Side-chain substitutions in an antibody Fv directed at a UPF0033 domain-containing protein

The site on this UPF0033 domain-containing protein posed a mixed chemical problem: its helices and an adjoining loop placed nonpolar side chains close to charged ones. A binder had to cover the former without stripping water from the latter and leaving them unpaired. All structures and outcomes described here were computed, and none was measured.

Target sequence: MSEEIKVDLEIDCSGLSCPLPILKTKKAINSLTEGQVLKVISTDPGSNQDMPSWSKRTGNPILKTEEEGGSFVYYIQSK

Starting design: VH: QVQLVQSGAEVKKPGASVKVSCKAFGYLDDDTVIHWVRQAPGQGLEWVGWITLRGDDTNYAQKFQGRVTMTRDTSISTAYMELSRLRSDDTAVYYCARSSLFEMYFDIWGQGTMVTVSS VL: DIQMTQSPSSVSASVGDRVTIACRASESVNSSLNWYQQRPGKAPQLLIYAADNLHSGVPSRFSGSGSGTDFTLTINSLQPEDFATYYCQQDEVVPLTFGGGTKLEIK

Structure prediction before any mutation:
């Protein structure tokens, strides 16, 4: 995990299955202002396909992805 | 271009189960979600749940949890909704409808399946 | 759960009229609000998605507006085929929820 990324909001989607992590991510991002960073924690391997696809479609870039202990972590910047 | 065609009307007794099918004609990508929405006679629309085509992930509205099972068979492009322990207030038209994983508006609907539950 | 409230529950109007239908969410759904038309005996059909985007093949007399909690469907120059019930639906959070419907009668 890089300590260099400032996180403005964190949501924990552990235990949720596709597409719930994306739906929660969409909701959380809408509460942020341009440039702020959302940290998303997911245990669903499907998020590794869904998050990049959603990021590309919406223009909210993924700054970093981490994988730790069965969890996948995404750092997403609000456009 | 894509059509959803549902199985025919069903008449059931209280306590029975019903399984409604929804066959897709045309291409559905892996990001497709099949939803089930019901409408009791003279009433509004009620979301029952979904199944994703990628991974068969399901989510059910709380009132149906424990009584509904959604499945699919990829070999024949068909989704199913099974509702058990039927009661008279389950009488409704059951629709299947599709959305994407990312935006859940229903752009294609099946024609509906009337399920009547009567003594 | 997000409750969706539609008003009016029914409305009568004449061909050529401008009709507006309101939909209010119990909490913000941002722009995640969709509109459907259901003609008697038929499946619903998508009209508007994401608050203000006209679905392909829908006549331009239909439009949507709003964000947050308050949304409006507008029909300009009402036609006889617009006799139907209209539903809003939010897709911001699970469970997905619909408004109670607005029945449009043409006089």
């Amino acid at each position: 995990m890089s300590e260099e990324i400032k996180v403005d909001l964190e949501i924990d989607c552990s235990g949720l299955s596709c597409p719930l992590p994306i739906l929660k991510t969409k909701k959380a991002i809408n509460s942020l202002t341009e440039g702020q960073v959302l940290k998303v924690i997911s245990t669903d391997p499907g998020s590794n396909q869904d998050m990049p696809s959603w990021s590309k479609r919406t223009g909210n870039p993924i700054l970093k992805t981490e994988e730790e202990g069965g969890s996948f972590v995404y750092y997403i910047q609000s456009k | 271009q894509v059509q959803l065609v549902q199985s025919g009307a069903e008449v059931k007794k209280p306590g029975a189960s019903v399984k409604v099918s929804c066959k897709a004609f045309g291409y559905l990508d892996d990001d497709t979600v099949i939803h089930w929405v019901r409408q009791a006679p003279g009433q509004g629309l009620e979301w029952v749940g979904w199944i994703t085509l990628r991974g068969d992930d399901t989510n059910y509205a709380q009132k149906f949890q424990g009584r509904v099972t959604m499945t699919r068979d990829t070999s024949i492009s068909t989704a199913y909704m099974e509702l058990s322990r039927l009661r008279s207030d389950d009488t409704a038209v059951y629709y299947c409808a599709r959305s994407s994983l990312f935006e859940m508006y229903f752009d294609i609907w099946g024609q509906g399946t009337m399920v009547t539950v009567s003594s | 759960d997000i409750q969706m409230t539609q008003s009016p529950s029914s409305v009568s109007a004449s061909v050529g009229d401008r009709v507006t239908i309101a939909c209010r969410a119990s909490e913000s759904v941002n722009s995640s609000l969709n509109w459907y038309q259901q003609r008697p005996g038929k499946a619903p059909q998508l009209l508007i998605y994401a608050a203000d985007n006209l679905h392909s093949g829908v006549p331009s007399r239909f439009s949507g507006s709003g964000s947050g909690t308050d949304f409006t469907l507008t029909i300009n120059s009402l036609q006889p085929e617009d006799f139907a019930t209209y539903y809003c639906q939010q897709d911001e959070v699970v469970p997905l929820t619909f408004g109670g419907g607005t029945k449009l009668e043409i006089k």

Residues were numbered sequentially along each chain, not by an antibody scheme. Binder residues are marked VH or VL, and unmarked residues belong to the target. Each variant was compared with the working design, the best one up to that point.

The first variant carried VH R54D + E103D. VH Arg54, in CDR-H2, had formed a hydrogen bond to Gln49 and a salt bridge with Asp50, while VH Glu103, in CDR-H3, had paired with Arg57. The substitutions severely compromised predicted affinity, and no reliable pose emerged. An acid near Asp50 was plausibly repelled, although the two effects could not be separated.

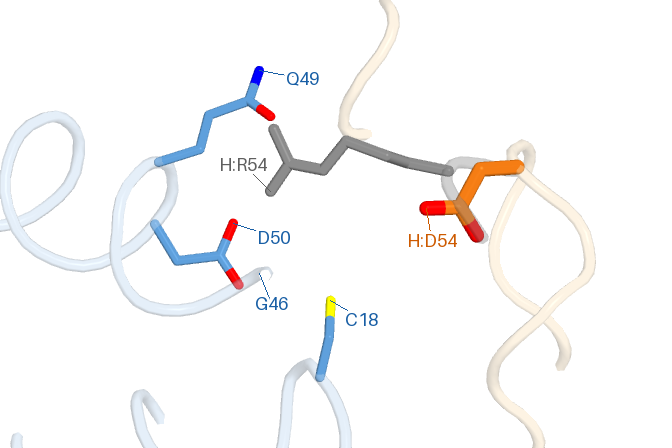
VH R54D is shown near target Gln49 and Asp50, with the old side chain gray, the new one orange and target residues blue. Each close-up shows one of several predicted models, with close polar atoms joined by dashes; the text goes by what most predictions agree on, which may be fewer bonds.

VH R54T + L101P replaced the same arginine and a CDR-H3 leucine that had rested against Cys18 and Pro19. Modelled binding dropped sharply, leaving the pose uncertain. Loss of the Asp50 salt bridge or distortion of the loop by proline could have been responsible.

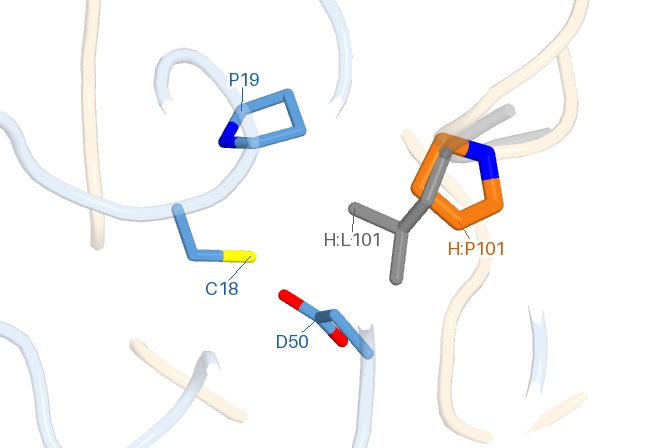
VH L101P is overlaid on the earlier pose beside target Cys18, Pro19 and Asp50.

VH R54N changed only the arginine that had engaged Gln49 and Asp50. This variant was expected to bind far less avidly than the working design and could not be placed with confidence. Asparagine can form hydrogen bonds, but it probably lacked the reach and positive charge that suited Asp50.

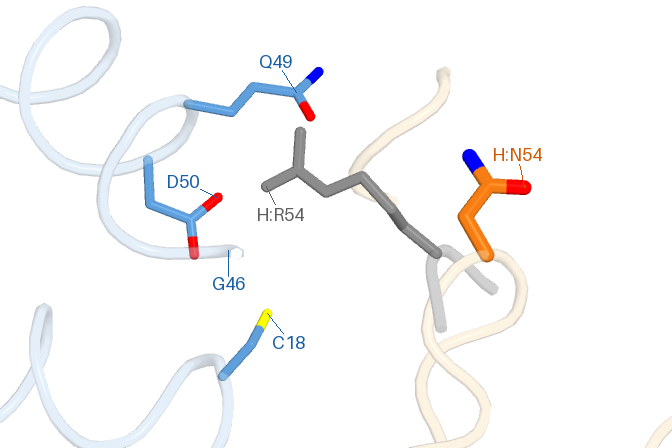
VH R54N is overlaid on the earlier pose beside target Gln49 and Asp50.

VH F102N + E103D altered neighboring CDR-H3 residues. The phenylalanine had nestled among Ile22, Asp50, Ser53, Trp54 and Arg57, and the glutamate had paired with Arg57. The substitutions compromised predicted affinity, with no dependable pose. A small amide seemed a poor replacement for the ring, though its effect was not isolated.

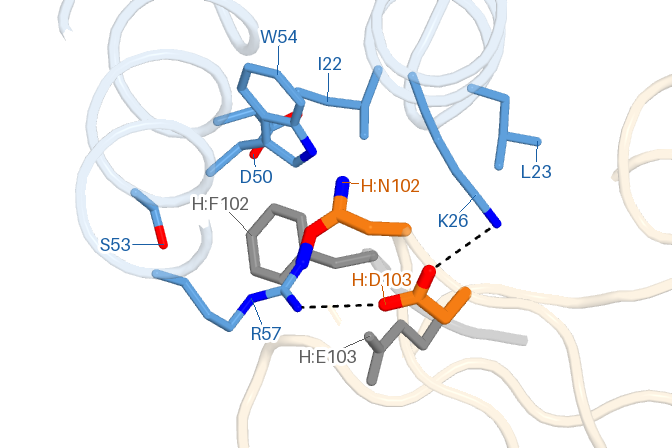
VH F102N + E103D is shown with target Ile22, Trp54 and Arg57.

VL E27A + D91Y removed two acids, of which the first had no steady target contact and the second only grazed Lys26. Modelled binding fell, and the pose was unresolved. The sparse contacts did not explain this; weaker attraction to the target's lysines or crowding by tyrosine remained possible.

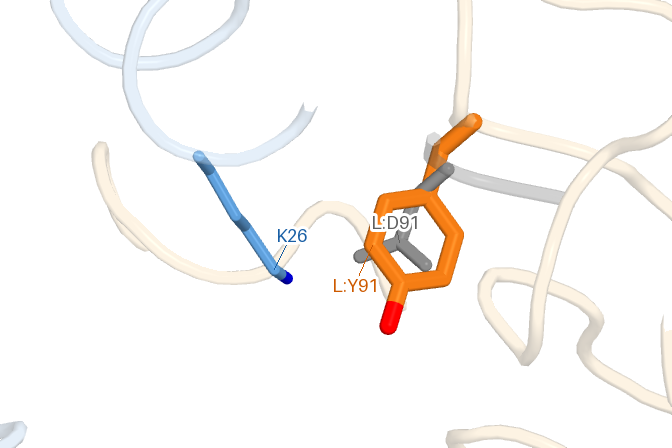
VL D91Y is shown with target Lys26.

VH N59Y + E103W put aromatic rings in place of an asparagine that had brushed Leu20 and the glutamate paired with Arg57. The variant was expected to bind about as avidly as the working design and was not retained. VH Tyr59 lay against Leu20, VH Trp103 lay against Arg57 and Thr58, and VH Asp31 gained a salt bridge with Arg57. These contacts may have offset the lost ion pair.

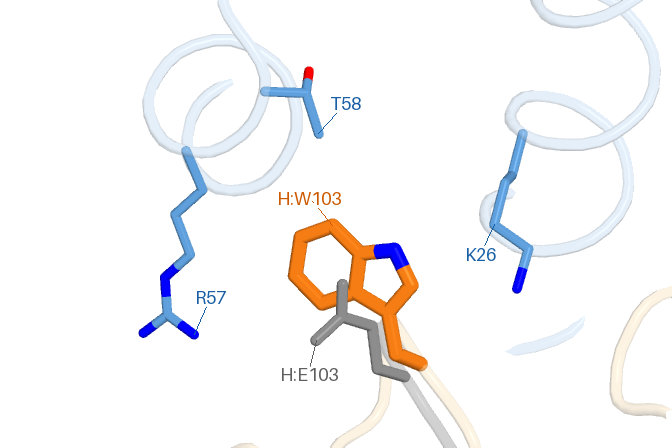
VH E103W is shown with target Lys26, Arg57 and Thr58.

VH D31N + VL V93D changed a CDR-H1 aspartate with no persistent contact and a CDR-L3 valine that had leaned on Lys27. The pair greatly boosted predicted affinity, and this variant became the working design. VL Asp93 formed salt bridges with Lys24 and Lys27, whereas VH Asn31 found no steady partner and VH Met104 lost contact with Leu23. Charge pairing with the lysines was the likeliest explanation, although this variant alone could not apportion the gain.

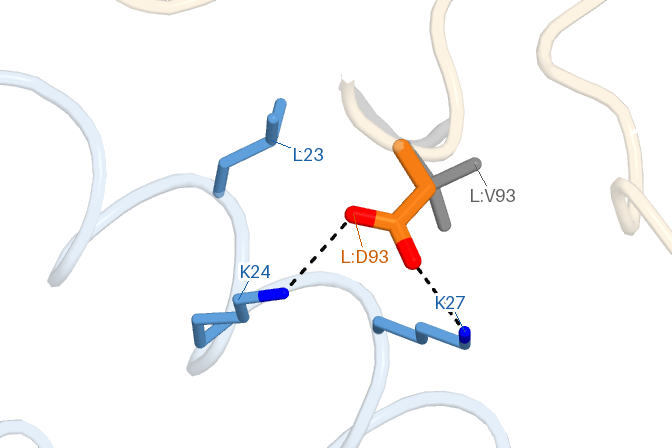
VL V93D is shown with target Leu23, Lys24 and Lys27.

VH R54N + E103W replaced the arginine bonded to Gln49 and Asp50 together with the acidic partner of Arg57. Modelled binding dropped steeply, and no trustworthy pose was obtained. The earlier result for VH R54N alone suggested that losing the arginine was sufficient.

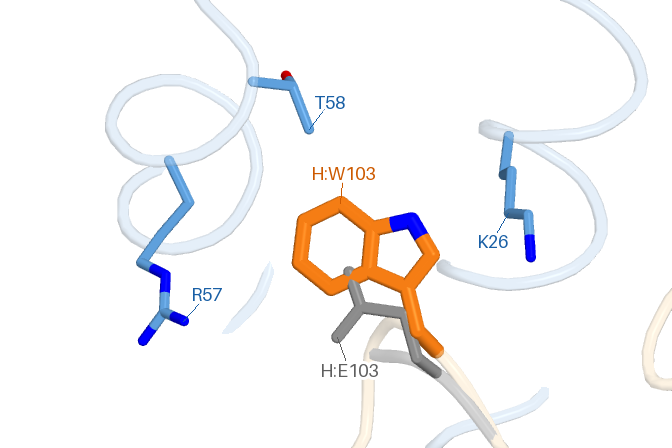
VH E103W is shown beside target Lys26, Arg57 and Thr58.

VH W50R + VL D93S exchanged a CDR-H2 tryptophan that had covered Pro19 and Leu20, along with the aspartate bridging Lys24 and Lys27. The variant was expected to bind far less avidly, and its placement was uncertain. It presumably set a charge against nonpolar surface while also giving up the lysine pairing.

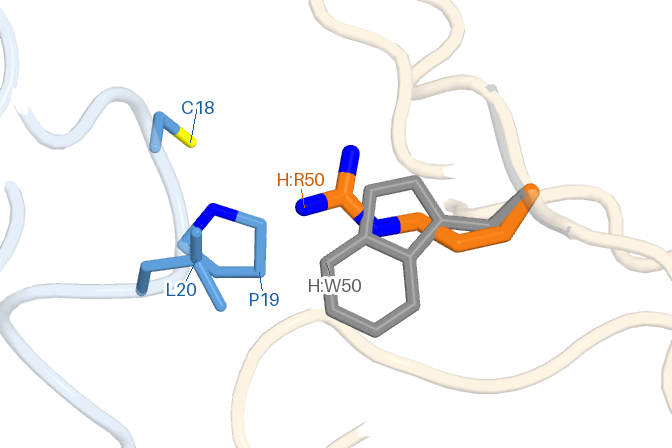
VH W50R is overlaid on the earlier pose beside target Cys18, Pro19 and Leu20.

VL D93G removed only the side chain paired with Lys24 and Lys27. The substitution weakened predicted affinity. Glycine made no lasting target contact, and the return of VH Met104 to Leu23 did not compensate. This supported a direct contribution from the carboxylate, although added loop flexibility may also have mattered.

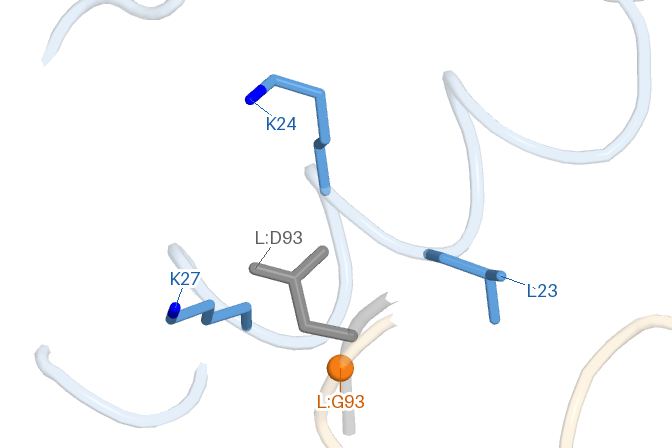
VL D93G is shown with target Leu23, Lys24 and Lys27.

VH L101I + E103D made conservative changes to the leucine on Cys18 and Pro19 and the glutamate paired with Arg57. Modelled binding rose, and both substitutions were carried forward. VH Ile101 kept the leucine's contacts and added Asp50, while VH Asp103 paired with both Lys26 and Arg57. Either the altered branching or the shorter acid may have improved the fit. The earlier losses involving VH E103D therefore probably arose from the accompanying substitutions.

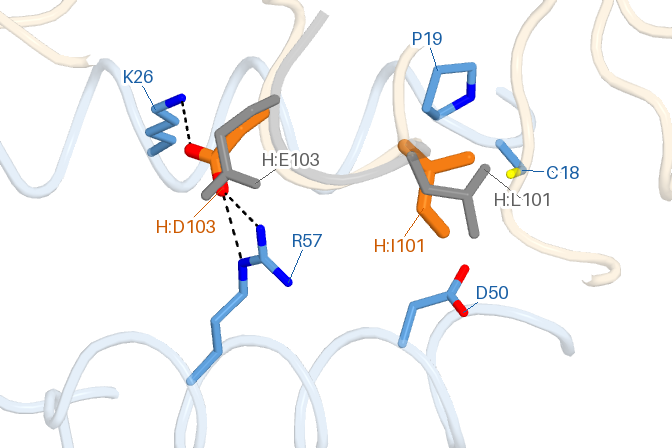
VH L101I + E103D is shown with target Cys18, Pro19, Lys26, Asp50 and Arg57.

VL E92S replaced a CDR-L3 glutamate that had lain against Lys27 without a salt bridge. The variant was expected to bind more avidly and became the working design. VL Ser92 only skimmed Leu23 and Lys27, but VL Glu27 gained a salt bridge with Lys27, and the apparently intermittent bridge from VL Asp93 to Lys24 returned. A small neutral residue may have let the nearby acids reach the lysines more easily.

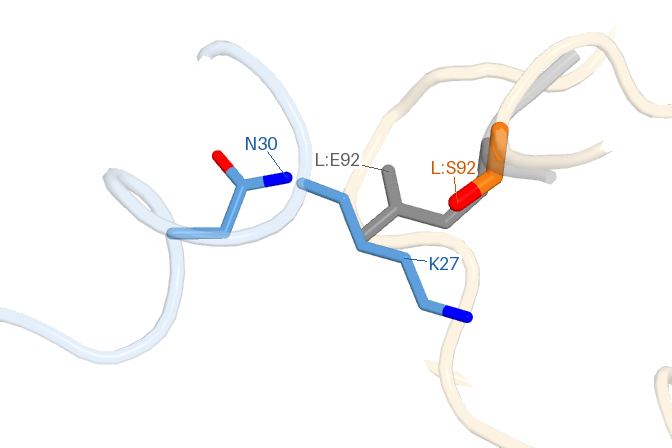
VL E92S is shown with target Lys27 and Asn30.

VH I101N put an amide where isoleucine had touched Cys18, Pro19 and Asp50. The substitution severely reduced predicted affinity. VH Asn101 retained only Pro19, and VH Thr52 lost contact with Cys18, although VH Asp57 settled against Ser17. Because the two side chains are similar in size, the loss pointed to a need for nonpolar surface here.

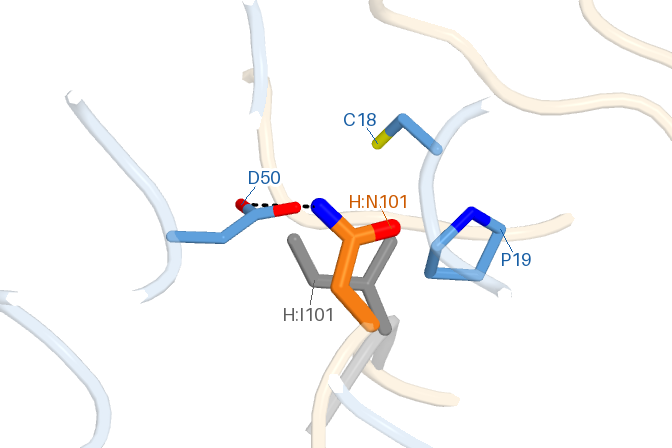
VH I101N is shown with target Cys18, Pro19 and Asp50.

VH R54Y + D57F replaced the arginine paired with Asp50 and a CDR-H2 aspartate hydrogen-bonded to Ser17. Modelled binding declined. VH Tyr54 had no stable partner, VH Phe57 rested on Ser17 and Cys18, and VH Thr52 shifted from Cys18 to Pro19. The new packing apparently did not repay the lost polar interactions.

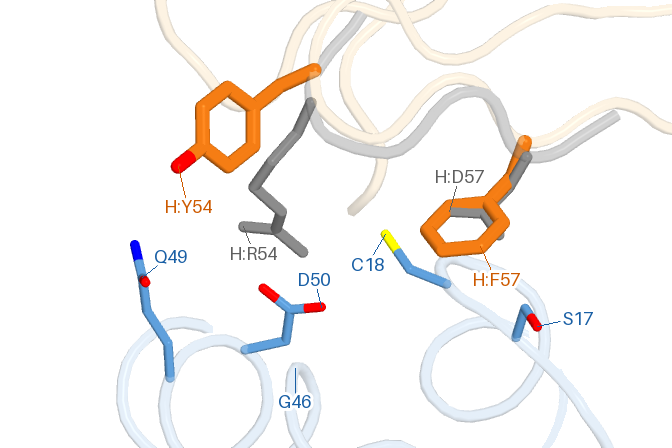
VH R54Y + D57F is shown with target Ser17, Cys18, Gln49 and Asp50.

VH D103E + VL S92Y lengthened the acid bridging Lys26 and Arg57 and enlarged the serine that had skimmed Leu23 and Lys27. The variant was expected to bind less avidly than the working design. VH Glu103 paired only with Arg57, and VL Tyr92 lay against Lys27, which lost its bridge to VL Glu27. Both substitutions may thus have disturbed charge pairing, in unknown proportions.

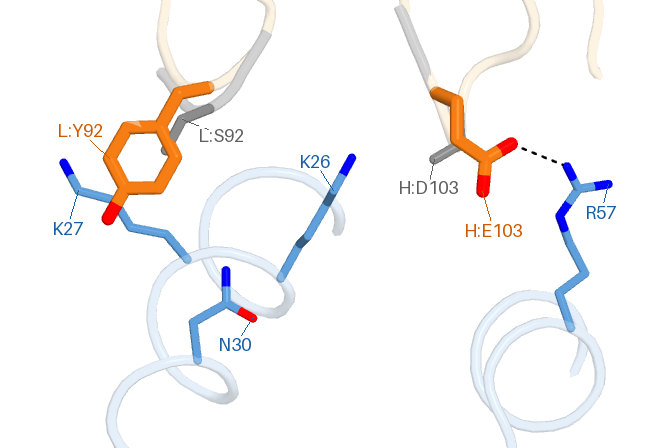
VH D103E + VL S92Y is shown with target Lys26, Lys27 and Arg57.

VH I101V + F102D changed the isoleucine on Cys18, Pro19 and Asp50 and the phenylalanine seated by Ile22 and Trp54, whose backbone had also hydrogen-bonded to Lys26. The pair strongly compromised predicted affinity. VH Val101 touched only Pro19, and VH Asp102 made only a salt bridge with Arg57, while VH Arg54 regained its hydrogen bond to Gln49. Lost nonpolar packing probably outweighed these polar gains.

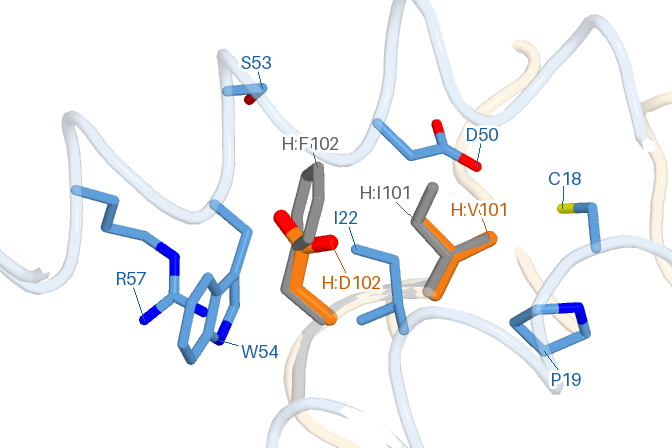
VH I101V + F102D is shown with target Cys18, Pro19, Ile22, Trp54 and Arg57.

The best design overall combined VH D31N + L101I + E103D with VL E92S + V93D. It was predicted to bind far better than the starting design, with a confidently modelled interface.

Final design: VH: QVQLVQSGAEVKKPGASVKVSCKAFGYLDDNTVIHWVRQAPGQGLEWVGWITLRGDDTNYAQKFQGRVTMTRDTSISTAYMELSRLRSDDTAVYYCARSSIFDMYFDIWGQGTMVTVSS VL: DIQMTQSPSSVSASVGDRVTIACRASESVNSSLNWYQQRPGKAPQLLIYAADNLHSGVPSRFSGSGSGTDFTLTINSLQPEDFATYYCQQDSDVPLTFGGGTKLEIK

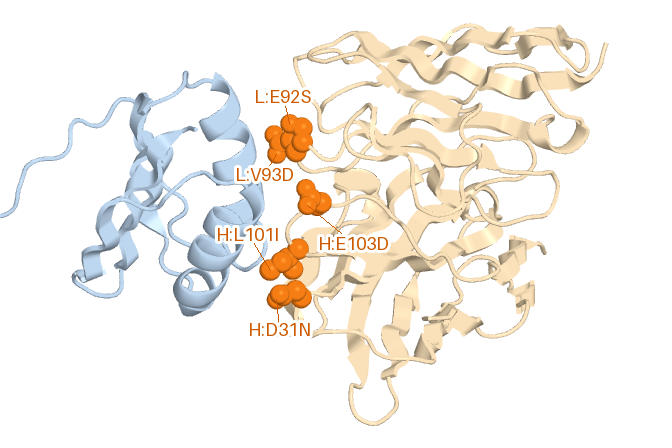
The final complex is shown with the target pale blue, the binder pale orange and the side chains that differ from the start as orange spheres.

Taken together, the predictions favored a nonpolar center bordered by matched charges. The center comprised an aromatic ring at VH 102 against Ile22 and Trp54, an aliphatic residue such as isoleucine at VH 101 against Cys18 and Pro19, and VH Trp50, VH Met104 and VL Val94 over the patch formed by Pro19 and Leu20. At the border, they favored arginine at VH 54 for Asp50, aspartate at VH 103 for Lys26 and Arg57, and aspartate at VL 93 for Lys24 and Lys27, with a small neutral residue at VL 92 and VL Glu27 also reaching Lys27. Single substitutions gave the clearest predicted warnings: against giving up the arginine at VH 54, making VH 101 polar or removing the acid at VL 93. Paired substitutions argued, less conclusively, against small polar residues at VH 102, a positive charge at VH 50 and bulky rings at VL 91 or VL 92.